Mutational analysis of a minibinder against bacterial single-stranded DNA-binding protein

The target is a bacterial single-stranded DNA-binding protein.

Target sequence: MAGVNKVILLGNLGADPEVKHLEGDKVVANLRLATTEAYKDKSGNRVENTEWHDLELWDGQARIAEQYLKKGMQLYVEGKIKSDTWQDEQGNNRKRTKIRVLSFTMLGGRPDNAGSPQSNTGAYTGSTQSMPSTSVPAGPADDDDLPF

Starting binder sequence: SRYAKYLHLSLEELREYILRRALRRLIAMMRAAGGSEEAERRYLRKFMRFKEAANREFERRREEIRRARGEERRRLMVRLLERLERIWYAITQ

Computed backbone of the complex, before any changes:
């Protein structure tokens, strides 16, 4: 019986993917994903705690990440914990823990709505210039065809 | 049928689409419930239950749908979608 090594993360990218194209048509992408929890302390102040995760994607997933993922995007991730160890130039043992991504789901654009409907950048949207959801809807009626 | 726009998809395409929509919906429900750590665990559990049950339905019907053509395939796809809706409601109430 093998053990269980499963990670589930829901968070936002802290930077654009770092992508390397390797020999033999291999591609690796490294992502930084932030997960944030918020709670109130004893004084009622809102406190946020952010944890950063290093994600590693290979080949097809890495190519998708290169093409579509950008800083700020929300991701749902399923993966596993992987650790690399090595010795640095000074002989010190080093260890880096990362999440090997098994699957991910793009849930939306950057927090600033990078796909804004007006000329695509920075502009606020009035009711007449609402961000055009290029493929997906925005209204309540848009989700009536399935409950999920 | 309200399922018509999904019937041309391959089973894998449909599975990925359905799970993505279910995830987005459950995240929205989690946030509407306040987003607490307890809500996060509750709604994540609901999603994992739905994903597990949905995957079983896709696997159970994979060969039957693969063999089917035309109207029979469409009928089988509709029945699959109806089953997924029943599973969704059973899990989310």
């Amino acid at each position: 019986m093998a053990g269980v090594n499963k990670v589930i993360l829901l968070g936002n990218l802290g930077a654009d993917p770092e992508v390397k194209h390797l020999e033999g048509d291999k591609v690796v992408a490294n992502l930084r994903l932030a997960t944030t929890e918020a709670y109130k302390d004893k004084s009622g102040n809102r406190v946020e705690n952010t944890e950063w995760h290093d994600l590693e994607l290979w080949d097809g997933q890495a190519r998708i990440a290169e093409q579509y993922l950008k800083k700020g995007m929300q991701l749902y991730v399923e993966g596993k914990i992987k650790s690399d160890t090595w010795q640095d130039e000074q002989g010190n043992n080093r260890k880096r823990t990362k999440i090997r991504v098994l699957s991910f789901t793009m849930l939306g654009g950057r927090p600033d709505n990078a796909g804004s409907p007006q000329s695509n950048t920075g502009a606020y949207t009035g009711s007449t210039q609402s961000m055009p959801s290029t493929s997906v809807p925005a209204g309540p009626a848009d989700d009536d065809d399935l409950p999920f | 049928s309200r399922y018509a726009k999904y019937l041309h998809l391959s089973l894998e395409e449909l599975r990925e689409y359905i799970l993505r929509r279910a995830l987005r919906r459950l995240i929205a429900m989690m946030r509407a419930a306040g987003g607490s750590e307890e809500a996060e665990r509750r709604y994540l559990r609901k999603f994992m239950r739905f994903k597990e049950a949905a995957n079983r339905e896709f696997e159970r019907r994979r060969e039957e749908i693969r063999r089917a053509r035309g109207e029979e395939r469409r009928r089988l796809m509709v029945r699959l979608l109806e089953r997924l809706e029943r599973i969704w409601y059973a899990i989310t109430q």

All structures and changes in binding are computed predictions, not measurements.

1. The first step introduces Tyr6Trp/Ala22Leu/Phe50Leu/Glu85Asp into the starting binder. Tyr6 hydrogen-bonds to target Asp145, Phe50 and, marginally, Ala22 touch target Phe148, and Glu85 rests on target Pro147. Predicted affinity falls. The variant cannot be placed reliably, but losing the tyrosine hydroxyl or reshaping the pocket for Phe148 could be responsible.

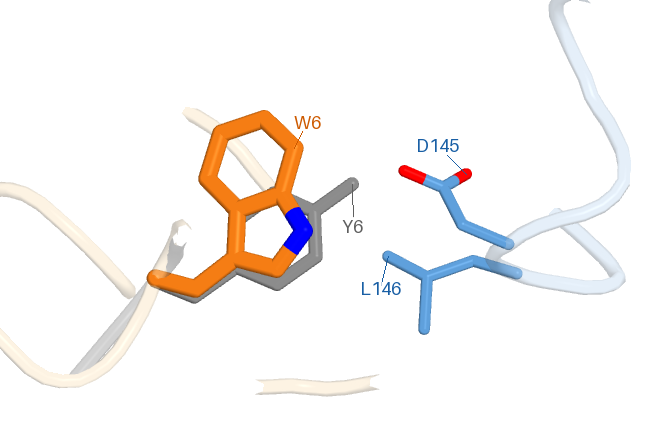
Tyr6Trp, overlaid on the parent pose beside Asp145 and Leu146, with the old side chain gray, the new one orange and target residues blue. Dashes in these pictures mark polar contacts in a single prediction; the description keeps to bonds found in a majority of the models.

2. Leu7Phe/Met48Ala alters a loop leucine without stable target contacts and a helix 2 methionine lying against target Ile8. The pair is predicted to be beneficial and gives the new parent sequence. Ala48 only grazes the target, while binder Leu44 gains contact with target Leu10 and binder Lys51 hydrogen-bonds to target Ser103. Helix 2 may settle more favorably, although neither mutation is tested alone.

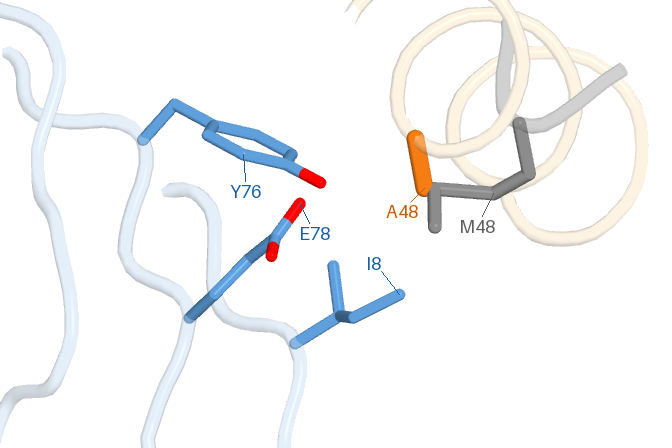
Met48Ala with target Ile8, Tyr76 and Glu78.

3. Lys5His/Arg20Met/Arg21Tyr/Ala22Trp replaces three basic residues and an alanine touching target Phe148. Lys5 pairs with target Asp145, Arg20 hydrogen-bonds to the backbone of target Met106, and Arg21 forms salt bridges with target Asp143 and Asp145. Predicted affinity drops, and no dependable binding mode emerges. The target's acidic tail probably favors the positive charges removed here.

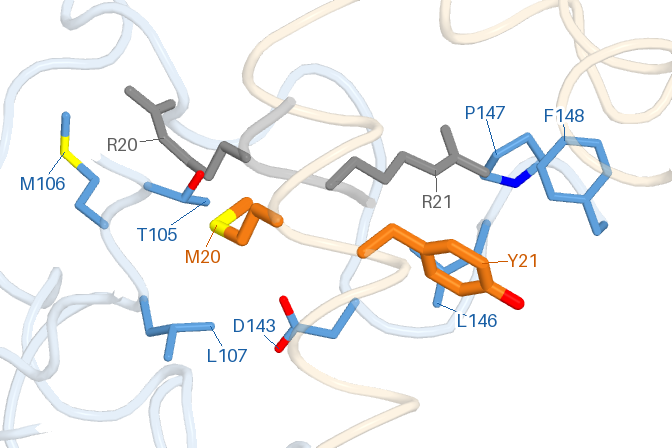
Arg20Met/Arg21Tyr with target Met106, Asp143, Leu146 and Phe148.

4. Lys5Gly/Ile27Arg changes the lysine paired with target Asp145 and a helix 1 isoleucine touching target Leu10 and Leu107. The combination is predicted to be strongly deleterious. The geometry is unresolved, but forcing a charge against two leucines while giving up a salt bridge is plausibly costly.

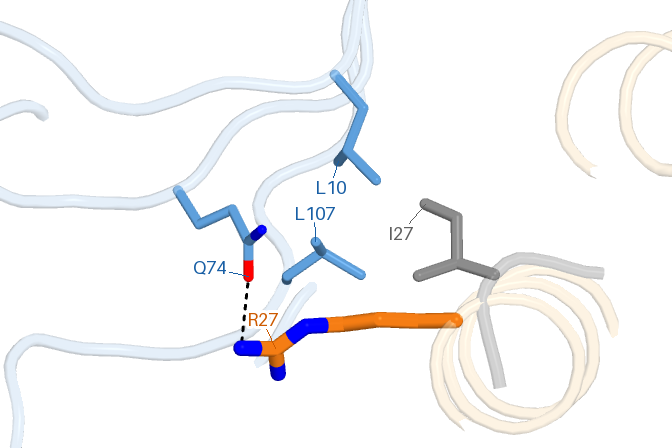
Ile27Arg with target Leu10, Gln74 and Leu107.

5. Arg21Tyr/Ile27Leu/Glu85Ile affects Arg21's bonds to the tail, Ile27's contact with the two target leucines, and Glu85's with target Leu146 and Pro147. Predicted affinity falls. In a shifted pose, Tyr21 still touches target Leu146 and Phe148 but makes none of arginine's salt bridges or backbone hydrogen bonds, and Leu27 retains only target Leu10. Aromatic packing apparently cannot replace that polar network.

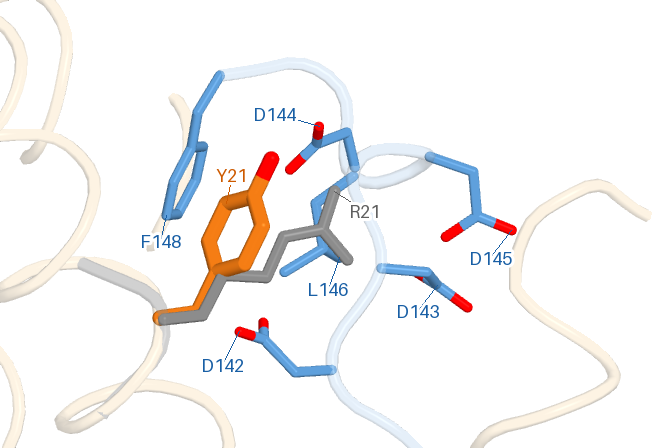
Arg21Tyr with target Asp143, Asp145, Leu146 and Phe148, the old binder overlaid on the new pose.

6. In Leu19Thr/Arg20Ile/Arg21Gln/Phe47Val, both backbone-bonding arginines are replaced, along with Leu19, which brushes target Thr105, and Phe47, which lies against target Tyr76. A large fall in predicted affinity follows, leaving the binder's position uncertain. The tail and the target's strands may both lose their partners at once.

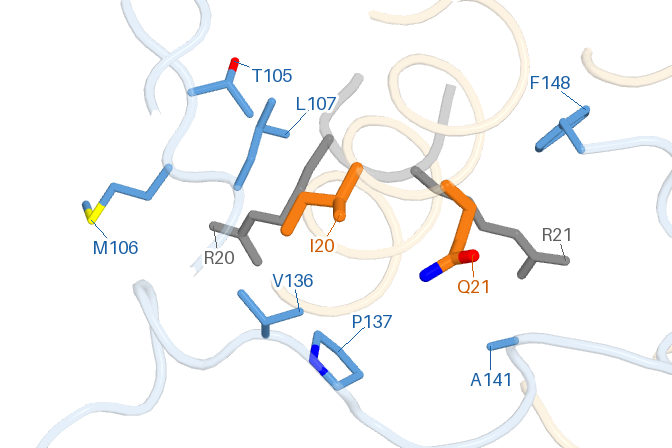
Arg20Ile/Arg21Gln with target Thr105, Met106, Leu107 and Phe148.

7. Leu19His/Leu23Trp/Glu85Ile/Trp88Tyr revisits Leu19 and Glu85 and also changes Leu23, seated on target Tyr76, Thr105 and Leu107, and Trp88, which covers target Pro147 and Phe148. Predicted affinity falls sharply. Without a trustworthy complex, crowding at position 23 and poorer coverage of the tail are only plausible explanations.

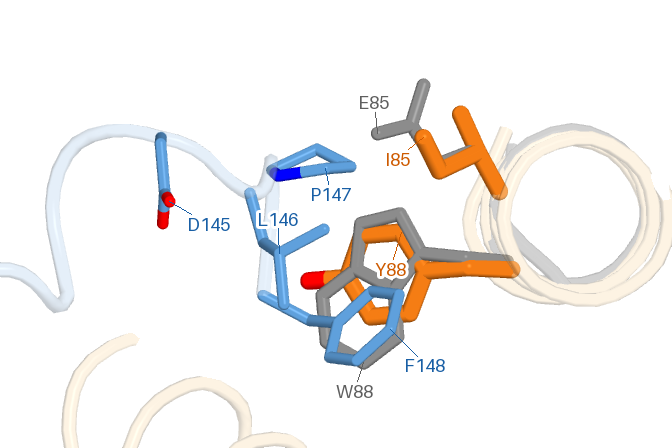
Glu85Ile/Trp88Tyr, overlaid on the parent pose, with target Asp145 through Phe148.

8. Glu16Gln/Ile18Val/Glu37Ser changes a glutamate with no lasting contact, an isoleucine touching target Phe148, and binder Glu37, which lies near the target's own Glu37. The set is predicted to be neutral and is not retained. The pose shifts, Val18 keeps its contact, and Ser37 hydrogen-bonds to target Glu37. Relief of charge repulsion may be offset by binder Ile27 losing target Leu107.

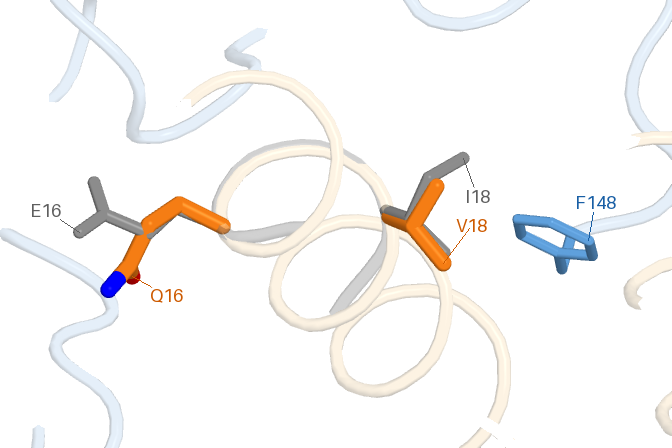
Glu16Gln/Ile18Val with target Phe148, the old binder overlaid on the new pose.

9. Leu9Met/Ala22Ser/Ala48Arg involves a loop leucine with no steady partner, Ala22 against target Phe148, and Ala48, which skims target Ile8, Tyr76 and Glu78. Predicted affinity is essentially unchanged, so the parent sequence stays. Ser22 still meets Phe148, and Arg48 reaches Ile8. Small size at position 48 therefore seems insufficient to explain step 2.

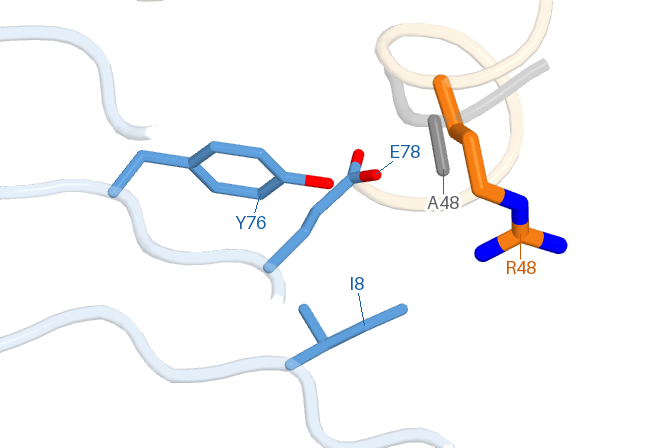
Ala48Arg with target Ile8, Tyr76 and Glu78.

10. Tyr3Trp/Ile18Gln/Arg20Met/Arg21Tyr repeats the arginine substitutions of step 3 while altering Tyr3 and Ile18, which touch target Leu146 and Phe148, respectively. The result is predicted to be deleterious, and its contacts cannot be assigned. Keeping binder Lys5 seemingly does not compensate, though a polar glutamine beside Phe148 could also contribute.

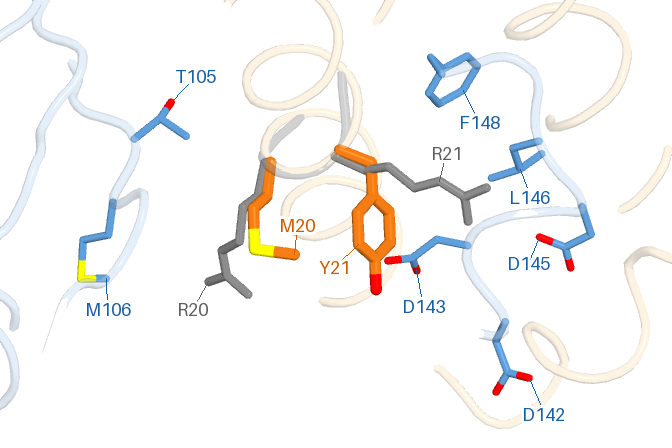
Arg20Met/Arg21Tyr, overlaid on the parent pose, with target Met106, Asp143, Asp145 and Phe148.

11. Glu13Asp/Glu16Gln/Glu40Gln/Ala54Leu alters residues of helices 1 and 2 that lack persistent target contacts. Predicted affinity rises, and all four mutations are carried forward. In a shifted pose, Asp13 and Gln16 lightly touch target Pro137, while binder Lys5 and Tyr6 meet target Pro140. Removing two negative charges may suit the acidic tail, but the contacts identify no clear cause.

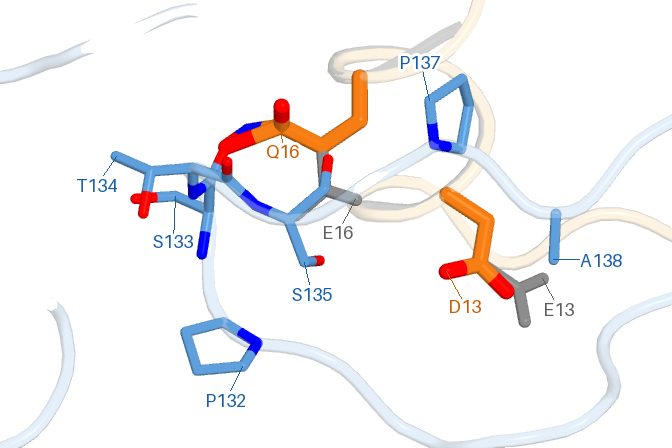
Glu13Asp/Glu16Gln with target Ser133 and Pro137, the old binder overlaid on the new pose.

12. Leu26Met/Glu37Ser/Glu71Ala changes the glutamate facing target Glu37 and two residues without steady partners. This step is predicted to be beneficial and becomes the parent sequence. Ser37 sits against target Glu37 and hydrogen-bonds to it, and binder Tyr17 bonds to target Asp143. Exchanging repulsion for a hydrogen bond probably helps, though the neutral step 8 suggests that context matters.

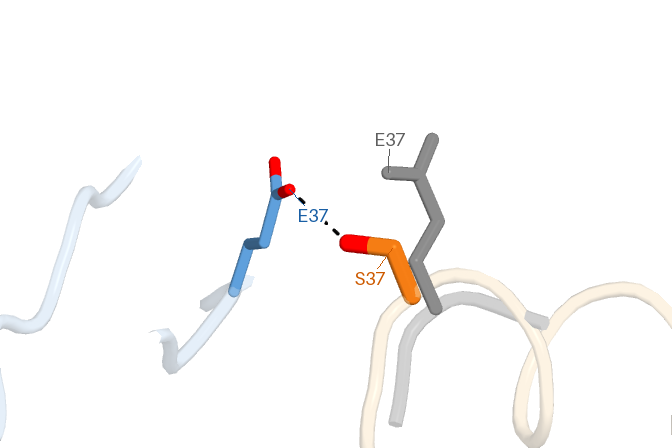
Binder Glu37Ser with target Glu37.

13. Ser37Glu/Gln40Glu/Glu85Asp replaces that serine, a glutamine grazing target Thr36, and the glutamate on target Leu146 and Pro147. Predicted affinity falls steeply. The binder shifts, like charges meet again at position 37, and Asp85 retains only Pro147. Renewed repulsion is a likely contributor, although the three effects cannot be separated.

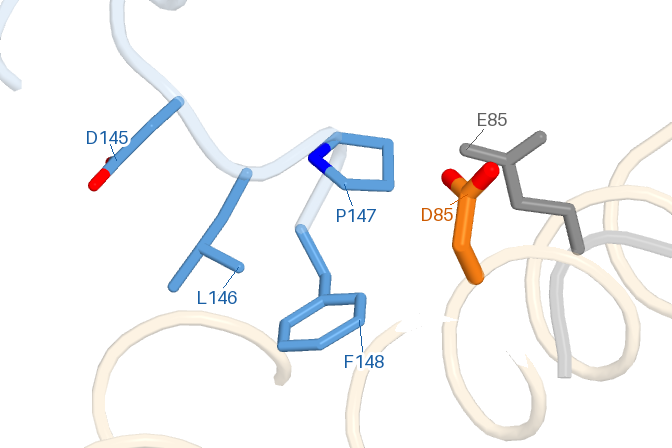
Glu85Asp with target Asp145 through Phe148.

14. Arg21Lys/Ala48Gly exchanges the arginine bonded to the tail and the alanine skimming the strands. The pair is predicted to be deleterious. The pose moves, and Lys21 pairs with target Asp144 but lacks arginine's backbone hydrogen bonds. Charge alone seems not to replace the guanidinium group's multiple donors, although Gly48 might also destabilize helix 2.

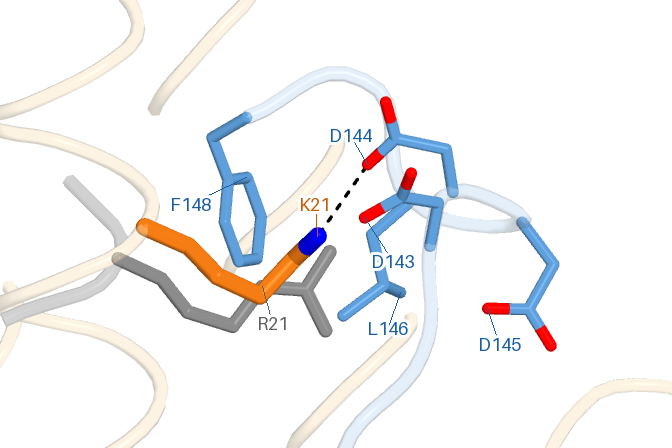
Arg21Lys with target Asp143, Asp144, Asp145, Leu146 and Phe148.

15. Ile18Val/Leu19Ile/Arg45Leu/Glu85Ala changes Ile18 on target Phe148, Leu19 near target Thr105, the unengaged Arg45, and Glu85 on target Leu146 and Pro147. Predicted affinity rises, and the mutations are kept. Val18 and Ala85 preserve contact with Phe148 and Pro147, respectively, Leu45 brushes target Ile8, and binder Ala22 regains Phe148. Removing a carboxylate beside the acidic tail may help; Glu85Ile did so in steps 5 and 7, but alongside other interface mutations that could mask a benefit.

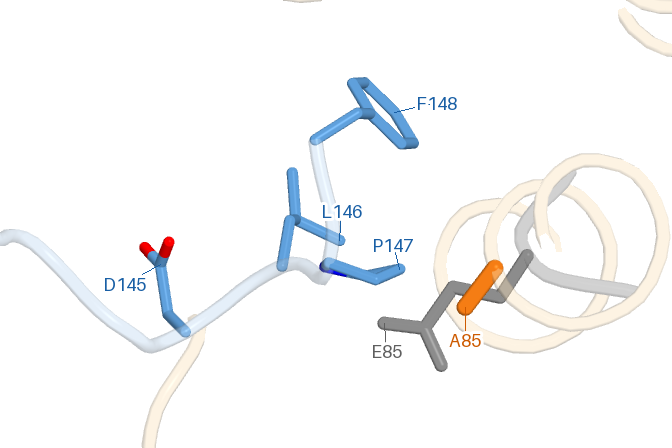
Glu85Ala with target Asp145 through Phe148.

The best design combines steps 2, 11, 12 and 15, and its predicted affinity is far above that of the starting binder.

Final binder sequence: SRYAKYFHLSLEDLRQYVIRRALRRMIAMMRAAGGSSEAQRRYLLKFARFKEALNREFERRREEIRRARGAERRRLMVRLLERLARIWYAITQ

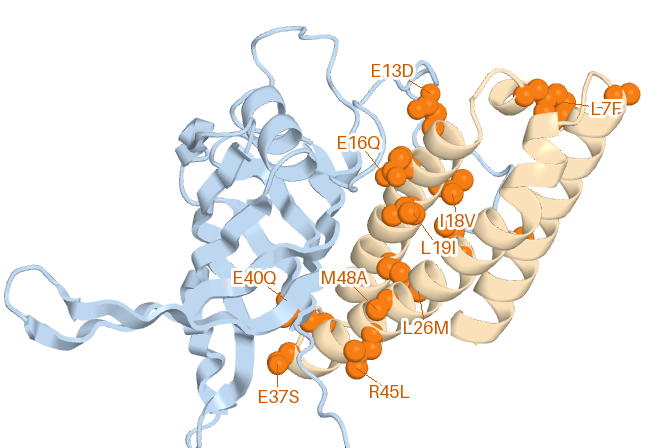
The final complex, with the target pale blue, the binder pale orange and side chains that differ from the start as orange spheres.

The predictions favor a binder that engages both the target's tail and its strands, as the confidently modelled final complex does. At the tail, binder Arg21 pairs with target Asp145 and hydrogen-bonds to the backbone of Leu146 and Phe148, supported by the binder's basic Lys5 and hydrogen-bonding Tyr6. Target Pro147 and Phe148 occupy a largely nonpolar pocket that includes binder Val18, Ala22, Phe50, Leu84, Ala85, Trp88 and Tyr89.

On the strands, hydrophobic binder residues Leu23, Ile27, Met30, Leu44 and Phe47 cover target Ile8, Leu10, Tyr76 and Leu107. Nearby, binder Lys51 supplies a positive charge for target Glu78, and binder Ser37 a small hydrogen-bond donor for target Glu37. Binder position 48 accepts either alanine or arginine.

The predictions most consistently disfavor replacing binder Arg21, even with lysine. They also argue against acidic residues at binder positions 37 and 85, a charge at 27, extra bulk at 23, and smaller side chains at 47, 50 or 88. Because every step combines mutations, each of these preferences remains an inference.